# Reading a nanobody interface on an MTTase N-terminal domain

One isoleucine on a target helix sits in the middle of this site, touched by side chains from both CDR1 and CDR2 of the binder and flanked by charged residues. The target is the MTTase N-terminal domain of tRNA-2-methylthio-N(6)-dimethylallyladenosine synthase from Thermoanaerobacter pseudethanolicus, and the binder is a 119-residue nanobody (VHH).

Target sequence: LYYHIETYGCQMNVHDSEKLAGMLEKMGYKYTENLEQADVLLFNTCAVREHAEIRVLGRVSQMKELKARNPNLIIGVSGCMMQEKNVVEAIKEKYSYIDIVFGTHNIYKFPQLLWEALN

Starting design: EVQLVESGGGLVQPGRSLTLSCAASGFIVEFYIMGWYRQAPGKQRELVAAIFDILIRYADSVKGRFTISRDNAKNSIYLQMNSLRPEDTALYYCAREIVYYGDDVETYWGQGTQVTVSS

All structures and outcomes here are computed rather than measured. Numbering runs sequentially along each chain and follows no antibody scheme. The central isoleucine is target I54, and the binder happens to have an I54 of its own. Each candidate is made from, and compared with, the working design, meaning the best one so far.

## CDR2 and the target helices

The first candidate is L55R. Binder L55, in CDR2, rests against target E53, I54, L57 and V87. Against the target, the L55R form is predicted to perform far worse than the working design. No reliable bound arrangement emerges, so there are no new contacts to read. Although target E53 offers a possible charge partner, the surroundings are mostly aliphatic, and burying a guanidinium group there probably costs too much. Leucine stays.

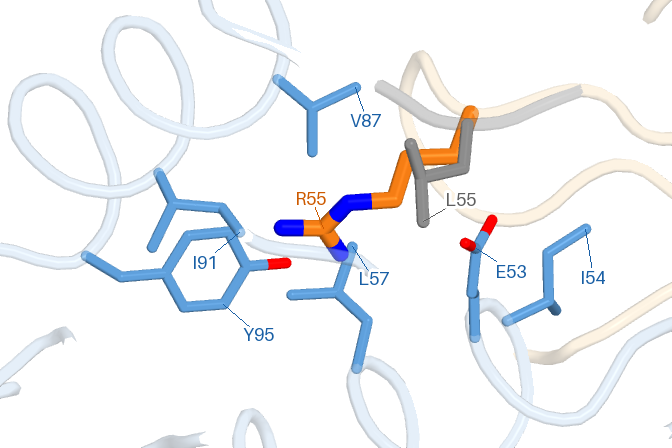
L55R laid onto the earlier design's pose near target E53, I54, L57 and V87, with the old side chain gray, the new one orange and target residues blue. Here and below, any dashes link polar atoms that lie close in one sampled model; a bond that most other predictions lack is treated as absent in the text.

D53E lengthens an acidic CDR2 side chain by one methylene. Binder D53 lies against target K94 and Y95, forming a salt bridge with the lysine and a hydrogen bond with the tyrosine. The predicted affinity conferred by D53E trails that of the working design. The complex is too uncertain to inspect, but since the charge is preserved, the result suggests that the reach of the carboxylate matters.

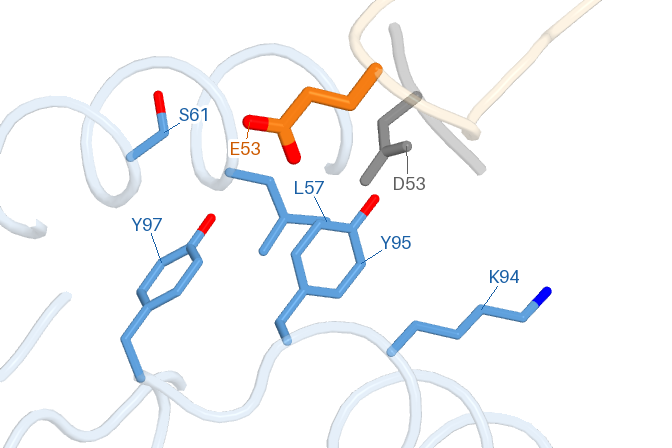
D53E beside target L57, S61, K94 and Y95.

R57K exchanges one positive CDR2 residue for another. Binder R57 forms salt bridges with target E53 and E84 while leaning on target I54. If we introduce R57K, what we expect to see is looser binding. The variant cannot be placed with confidence. Arginine's broad, flat head can engage neighboring carboxylates together, which lysine's single amine may struggle to do.

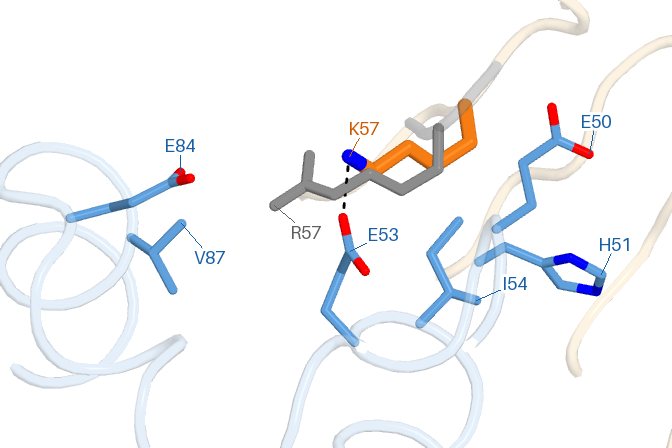
R57K with target E53, I54 and E84 nearby.

D53S puts a small hydroxyl in place of the binder carboxylate that engages target K94 and Y95. Seemingly, the D53S variant's computed affinity is lower than that of the working design. There is no trustworthy structure to consult. Serine can form hydrogen bonds, but it is shorter and neutral, so loss of the salt bridge is a reasonable guess.

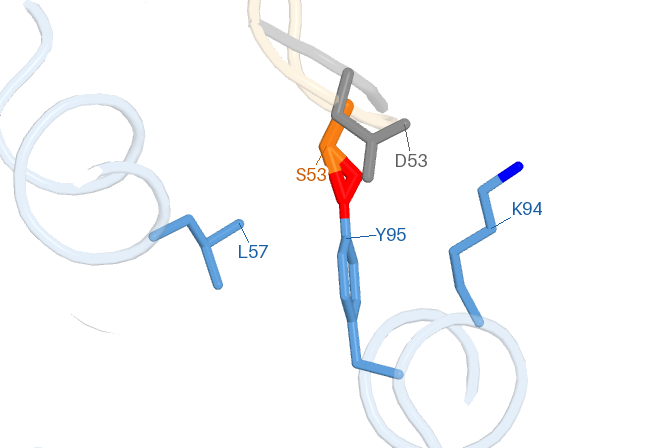
D53S next to target L57, K94 and Y95.

I54L moves a branch point in CDR2. Binder I54 sits on a nonpolar patch made of target L57, A90 and I91. Given I54L, the model would expect diminished binding, and it finds no convincing placement. The two isomers are about equally hydrophobic, so the difference probably lies in their shape or in the loop conformation each prefers.

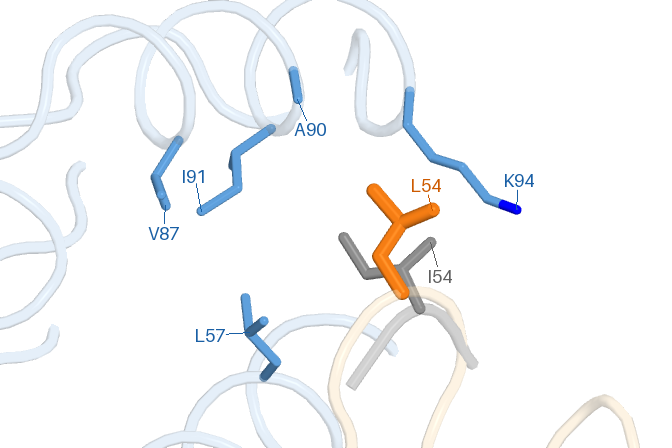
I54L among target L57, V87, A90 and I91.

D53P places a ring at the binder position that pairs with target K94 and Y95. D53P is likely a large setback for predicted binding, and the binding mode is left unresolved. Proline removes the carboxylate, removes the backbone NH and restricts backbone angles. Distortion of CDR2 could explain why it fares worse than serine or glutamate.

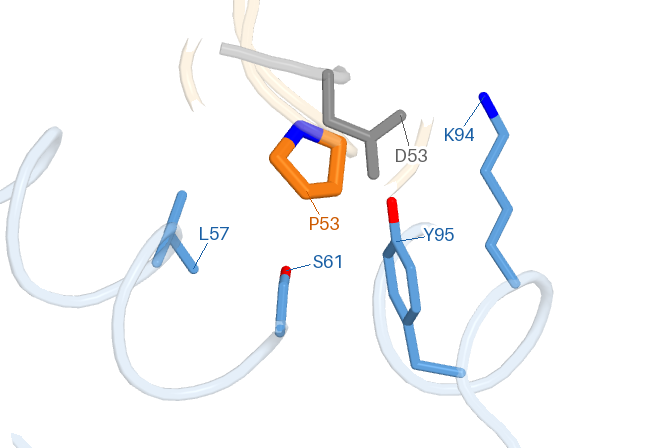
D53P with target L57, S61, K94 and Y95.

D53I offers target K94 and Y95 a branched hydrocarbon instead of the binder's aspartate. Against the target, the D53I form is modelled as performing worse than the working design, with no dependable complex. Isoleucine can supply neither the salt bridge nor the side-chain hydrogen bond. Taken together, the substitutions here suggest a need for both a negative charge and a short reach.

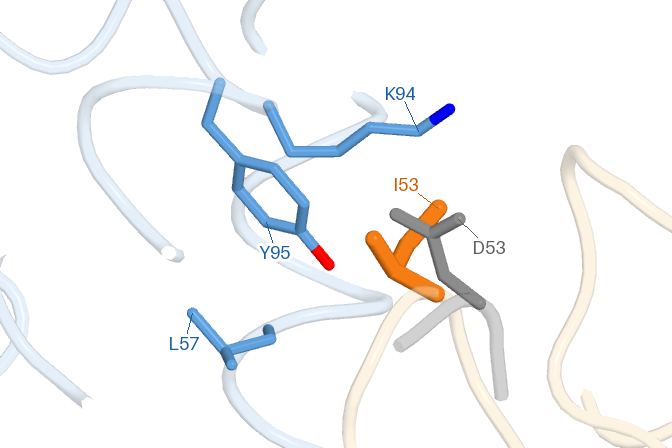
D53I alongside target L57, K94 and Y95.

I51L alters a CDR2 residue that only grazes target I54. The predicted affinity conferred by I51L roughly equals that of the working design. Leucine grazes the same residue, while binder A50 gains contact with target H51 and binder I54 loses contact with target I91. A side chain this marginal to the interface plausibly tolerates a conservative swap. The starting sequence remains the working design.

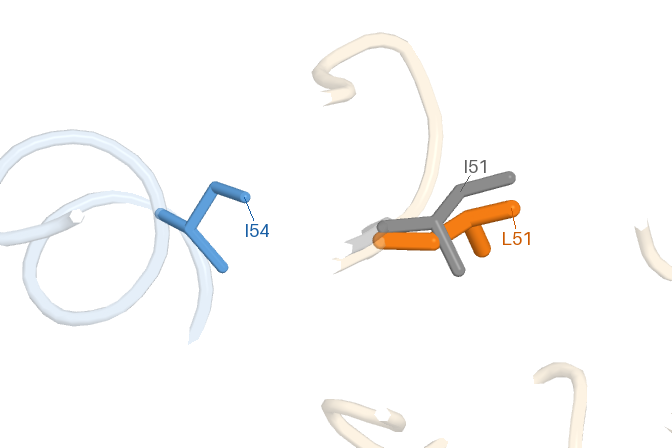
I51L shown with target I54.

## CDR1 and the neighboring nonpolar surface

I33K brings a charge into CDR1, where binder I33 covers target I54, R55 and G58. If we introduce I33K, the prediction is much looser binding. No credible pose results. A glycine in a helix leaves a shallow hollow that a nonpolar side chain can cover. Lysine there would probably shed water and sit near the like charge of target R55, so isoleucine is kept.

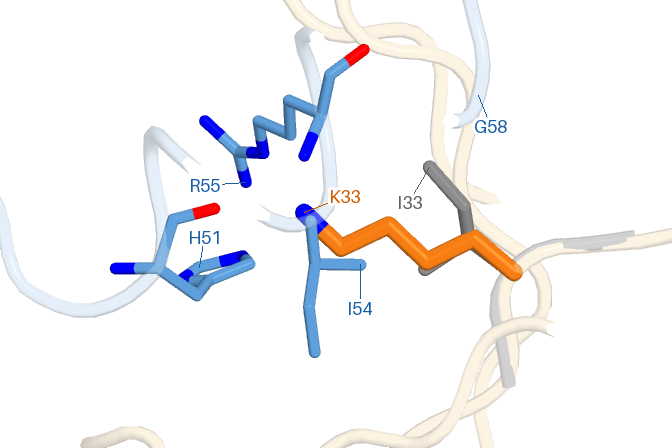
I33K laid onto the earlier design's pose, with target H51, I54, R55 and G58.

I54F puts an aromatic ring in CDR2, where the binder's isoleucine meets target L57, A90 and I91. The I54F variant's modelled affinity appears higher than that of the working design. Phenylalanine keeps those partners and also reaches target V87 and Y95. Nearby, binder A50 and F52 settle against target I54 and binder R57 against target E50, although binder D53 loses its packing against target K94.

The likely reason is that the ring covers the nonpolar patch more fully than isoleucine or leucine can. I54F joins the working design.

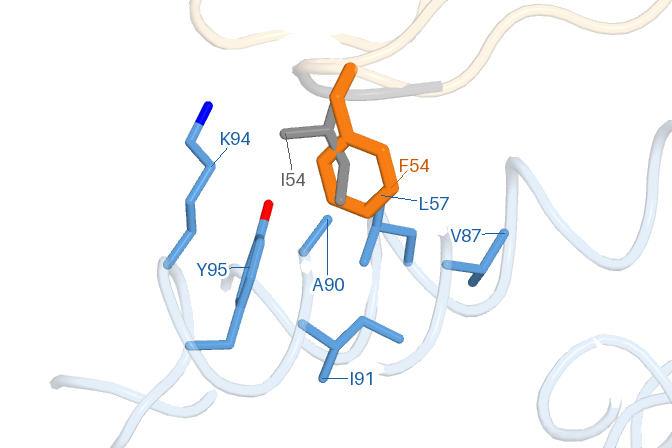
I54F among target L57, V87, A90, I91 and Y95.

I33Q tries a neutral amide in place of the CDR1 isoleucine lying over target I54, R55 and G58. Given I33Q, the model would expect greatly diminished binding. It cannot position this variant reliably, and the substitution is dropped. Because glutamine and lysine both do badly, charge repulsion cannot be the whole explanation. More likely, this spot favors a compact hydrophobe over a long side chain with a polar tip.

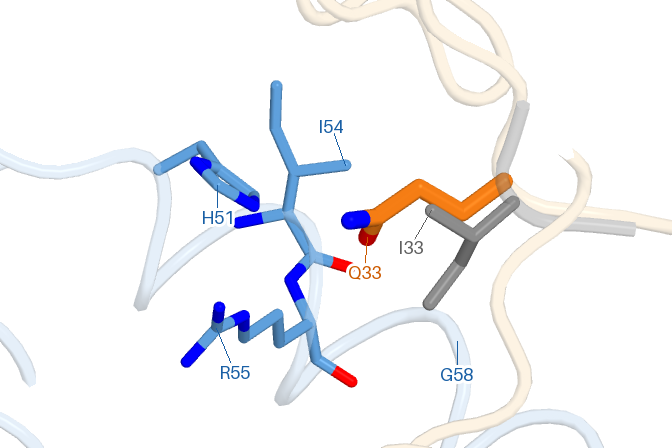
I33Q beside target H51, I54, R55 and G58.

## CDR3 and CDR2 on either side of the central helix

V99L enlarges a CDR3 side chain. In the working design, binder V99 contacts target Y8, R55 and R59 and has a backbone hydrogen bond with target Q62. V99L is likely a wash for predicted binding. Leucine keeps the hydrogen bond and both arginine contacts but trades target Y8 for G58, which binder I33 stops touching. Contact seems to be redistributed with little net gain, and valine stays.

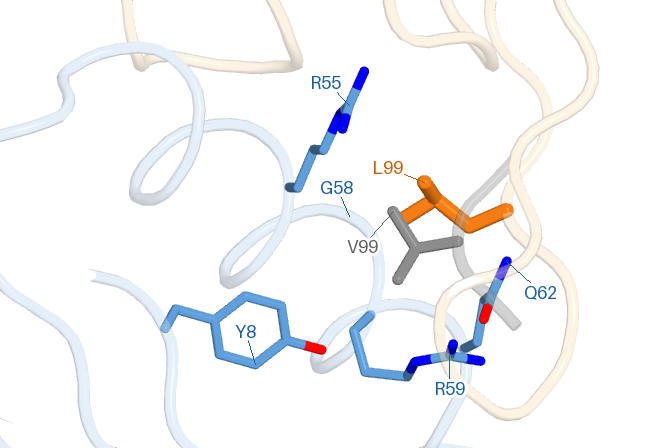
V99L with target Y8, R55, G58, R59 and Q62.

R57K now comes up in the design carrying F54. Here binder R57 bridges target E53 and E84 and lies along target E50 and I54. Against the target, the R57K form is predicted to perform worse than the working design.

This time there is a structure to read: lysine touches target H51 and I54 but makes neither salt bridge. Binder Y37 loses its hydrogen bond to target H51, and binder A50 and F52 come off target I54. Binder L47, A50 and Y101 gain contacts with target E50, H51 and E6, respectively, but these apparently do not compensate. This supports the idea that the acidic pair needs arginine's geometry, and R57 is retained.

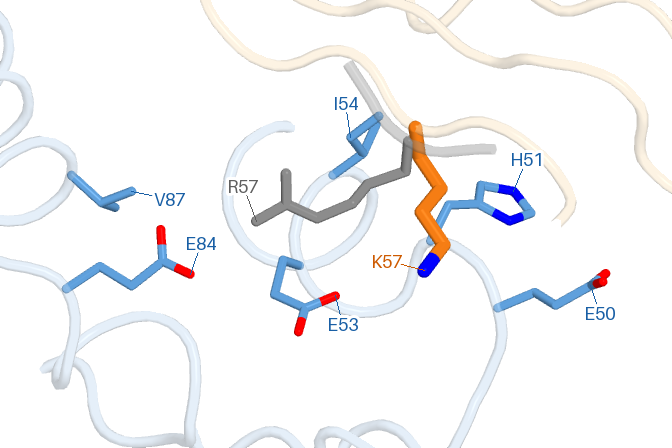
R57K near target E50, H51, E53, I54 and E84.

G102P replaces a flexible CDR3 glycine that only brushes target E6. The computed affinity conferred by G102P exceeds that of the working design. The proline ring lies against the target strand at E6, T7 and Y8. Binder Y100 gains a backbone hydrogen bond with target R59, while a salt bridge between binder K63 and target E50 disappears.

Proline probably helps both by adding surface against the strand and by restricting the loop to a suitable shape. Its opposite effect at binder position 53 shows how much the setting matters. G102P is carried forward with I54F.

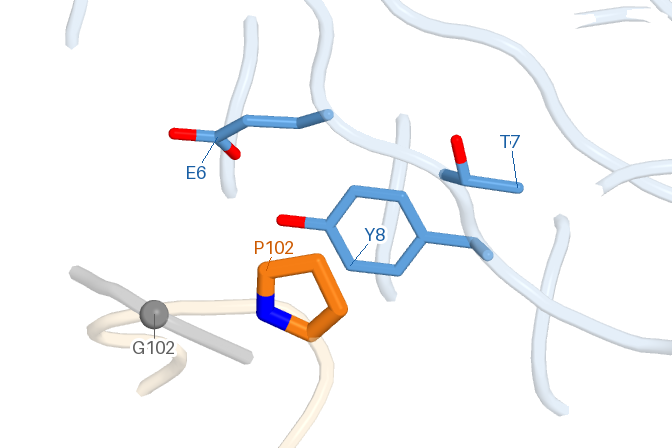
G102P at target E6, T7 and Y8, with the old binder laid onto the new pose.

Y101G removes the side chain next door in CDR3. Binder Y101 makes only glancing contact with target E6, Y8 and R59. If we introduce Y101G, what we expect to see is tighter binding. Glycine skims the same residues, so the contacts do not explain the result. Extra backbone freedom beside the proline is one possibility. Y101G enters the working design.

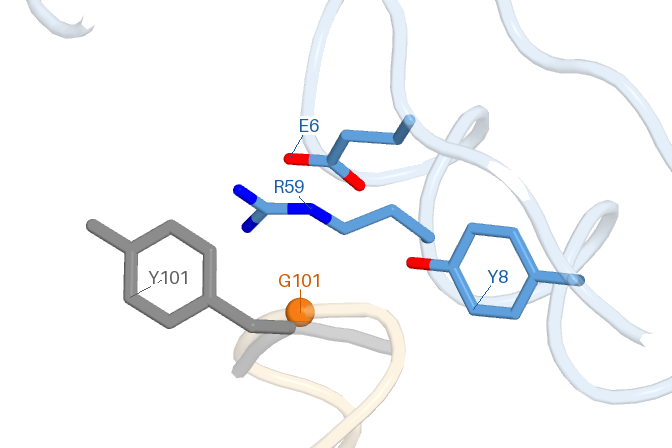
Y101G with target E6, Y8 and R59.

L55G removes the CDR2 side chain that now rests on target E53, I54 and L57. Seemingly, the L55G variant's predicted affinity is far lower than that of the working design. Glycine holds no consistent contact with the target, and binder A50 also loses target I54. Along with the arginine result, this suggests that the position needs nonpolar bulk, so leucine is kept.

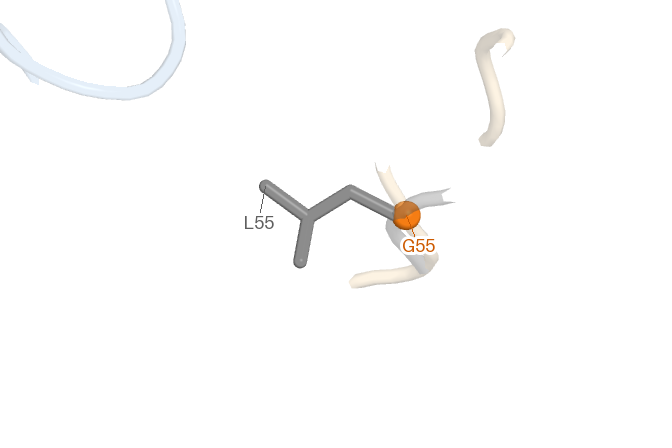
L55G with the old binder laid onto the new pose and no target residue close enough to draw.

P102Y puts a large aromatic residue where the binder's CDR3 proline meets target E6, T7 and Y8. Given P102Y, the model would expect diminished binding. Tyrosine still touches target T7 and Y8 but loses E6. Since proline outranks both glycine and tyrosine, its compact ring and constrained backbone probably matter more than sheer size. Proline stays.

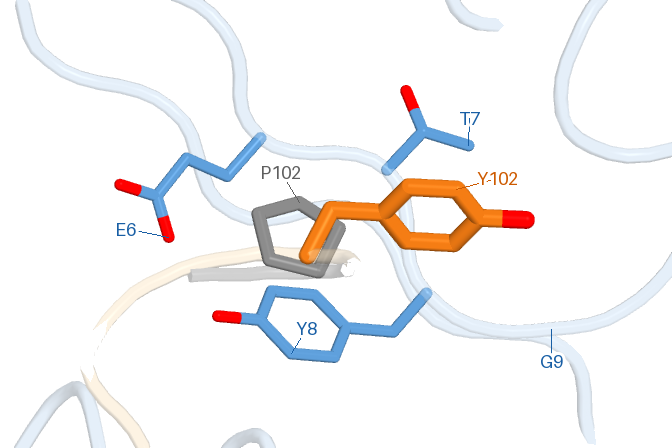
P102Y beside target E6, T7, Y8 and G9.

## The interface as a whole

The best design carries I54F, Y101G and G102P. It is predicted to bind far better than the start, and its interface is modelled with confidence.

Final design: EVQLVESGGGLVQPGRSLTLSCAASGFIVEFYIMGWYRQAPGKQRELVAAIFDFLIRYADSVKGRFTISRDNAKNSIYLQMNSLRPEDTALYYCAREIVYGPDDVETYWGQGTQVTVSS

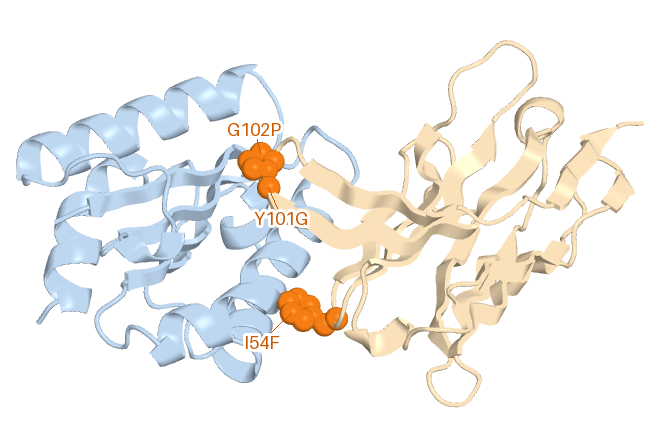
The whole final complex, with the target pale blue, the binder pale orange and the side chains that differ from the start as orange spheres.

The predictions favor a nonpolar center built around target I54, L57 and G58. On the binder, that means a compact hydrophobe such as isoleucine at 33, leucine at 55, and phenylalanine at 54, whose ring ends up on target L57, A90 and I91. Binder A50 and F52 add to this surface, though no substitution tests them.

Around that center, they favor charges of a particular shape: a short aspartate at binder 53 for target K94 and Y95, and arginine at binder 57 for target E53 and E84. Binder Y37 and E97, also untested, form hydrogen bonds with target H51, and E97 pairs with target R55. In CDR3, the preference is for proline at 102 against the target strand, with glycine just before it. Binder positions 51 and 99 accept leucine with no clear gain.

The modelled results argue most strongly against long polar side chains at binder 33, arginine or glycine at 55, and proline at 53. They also warn against the conservative-looking swaps D53E, I54L and R57K, which preserve charge or hydrophobicity but change the shape presented to the target.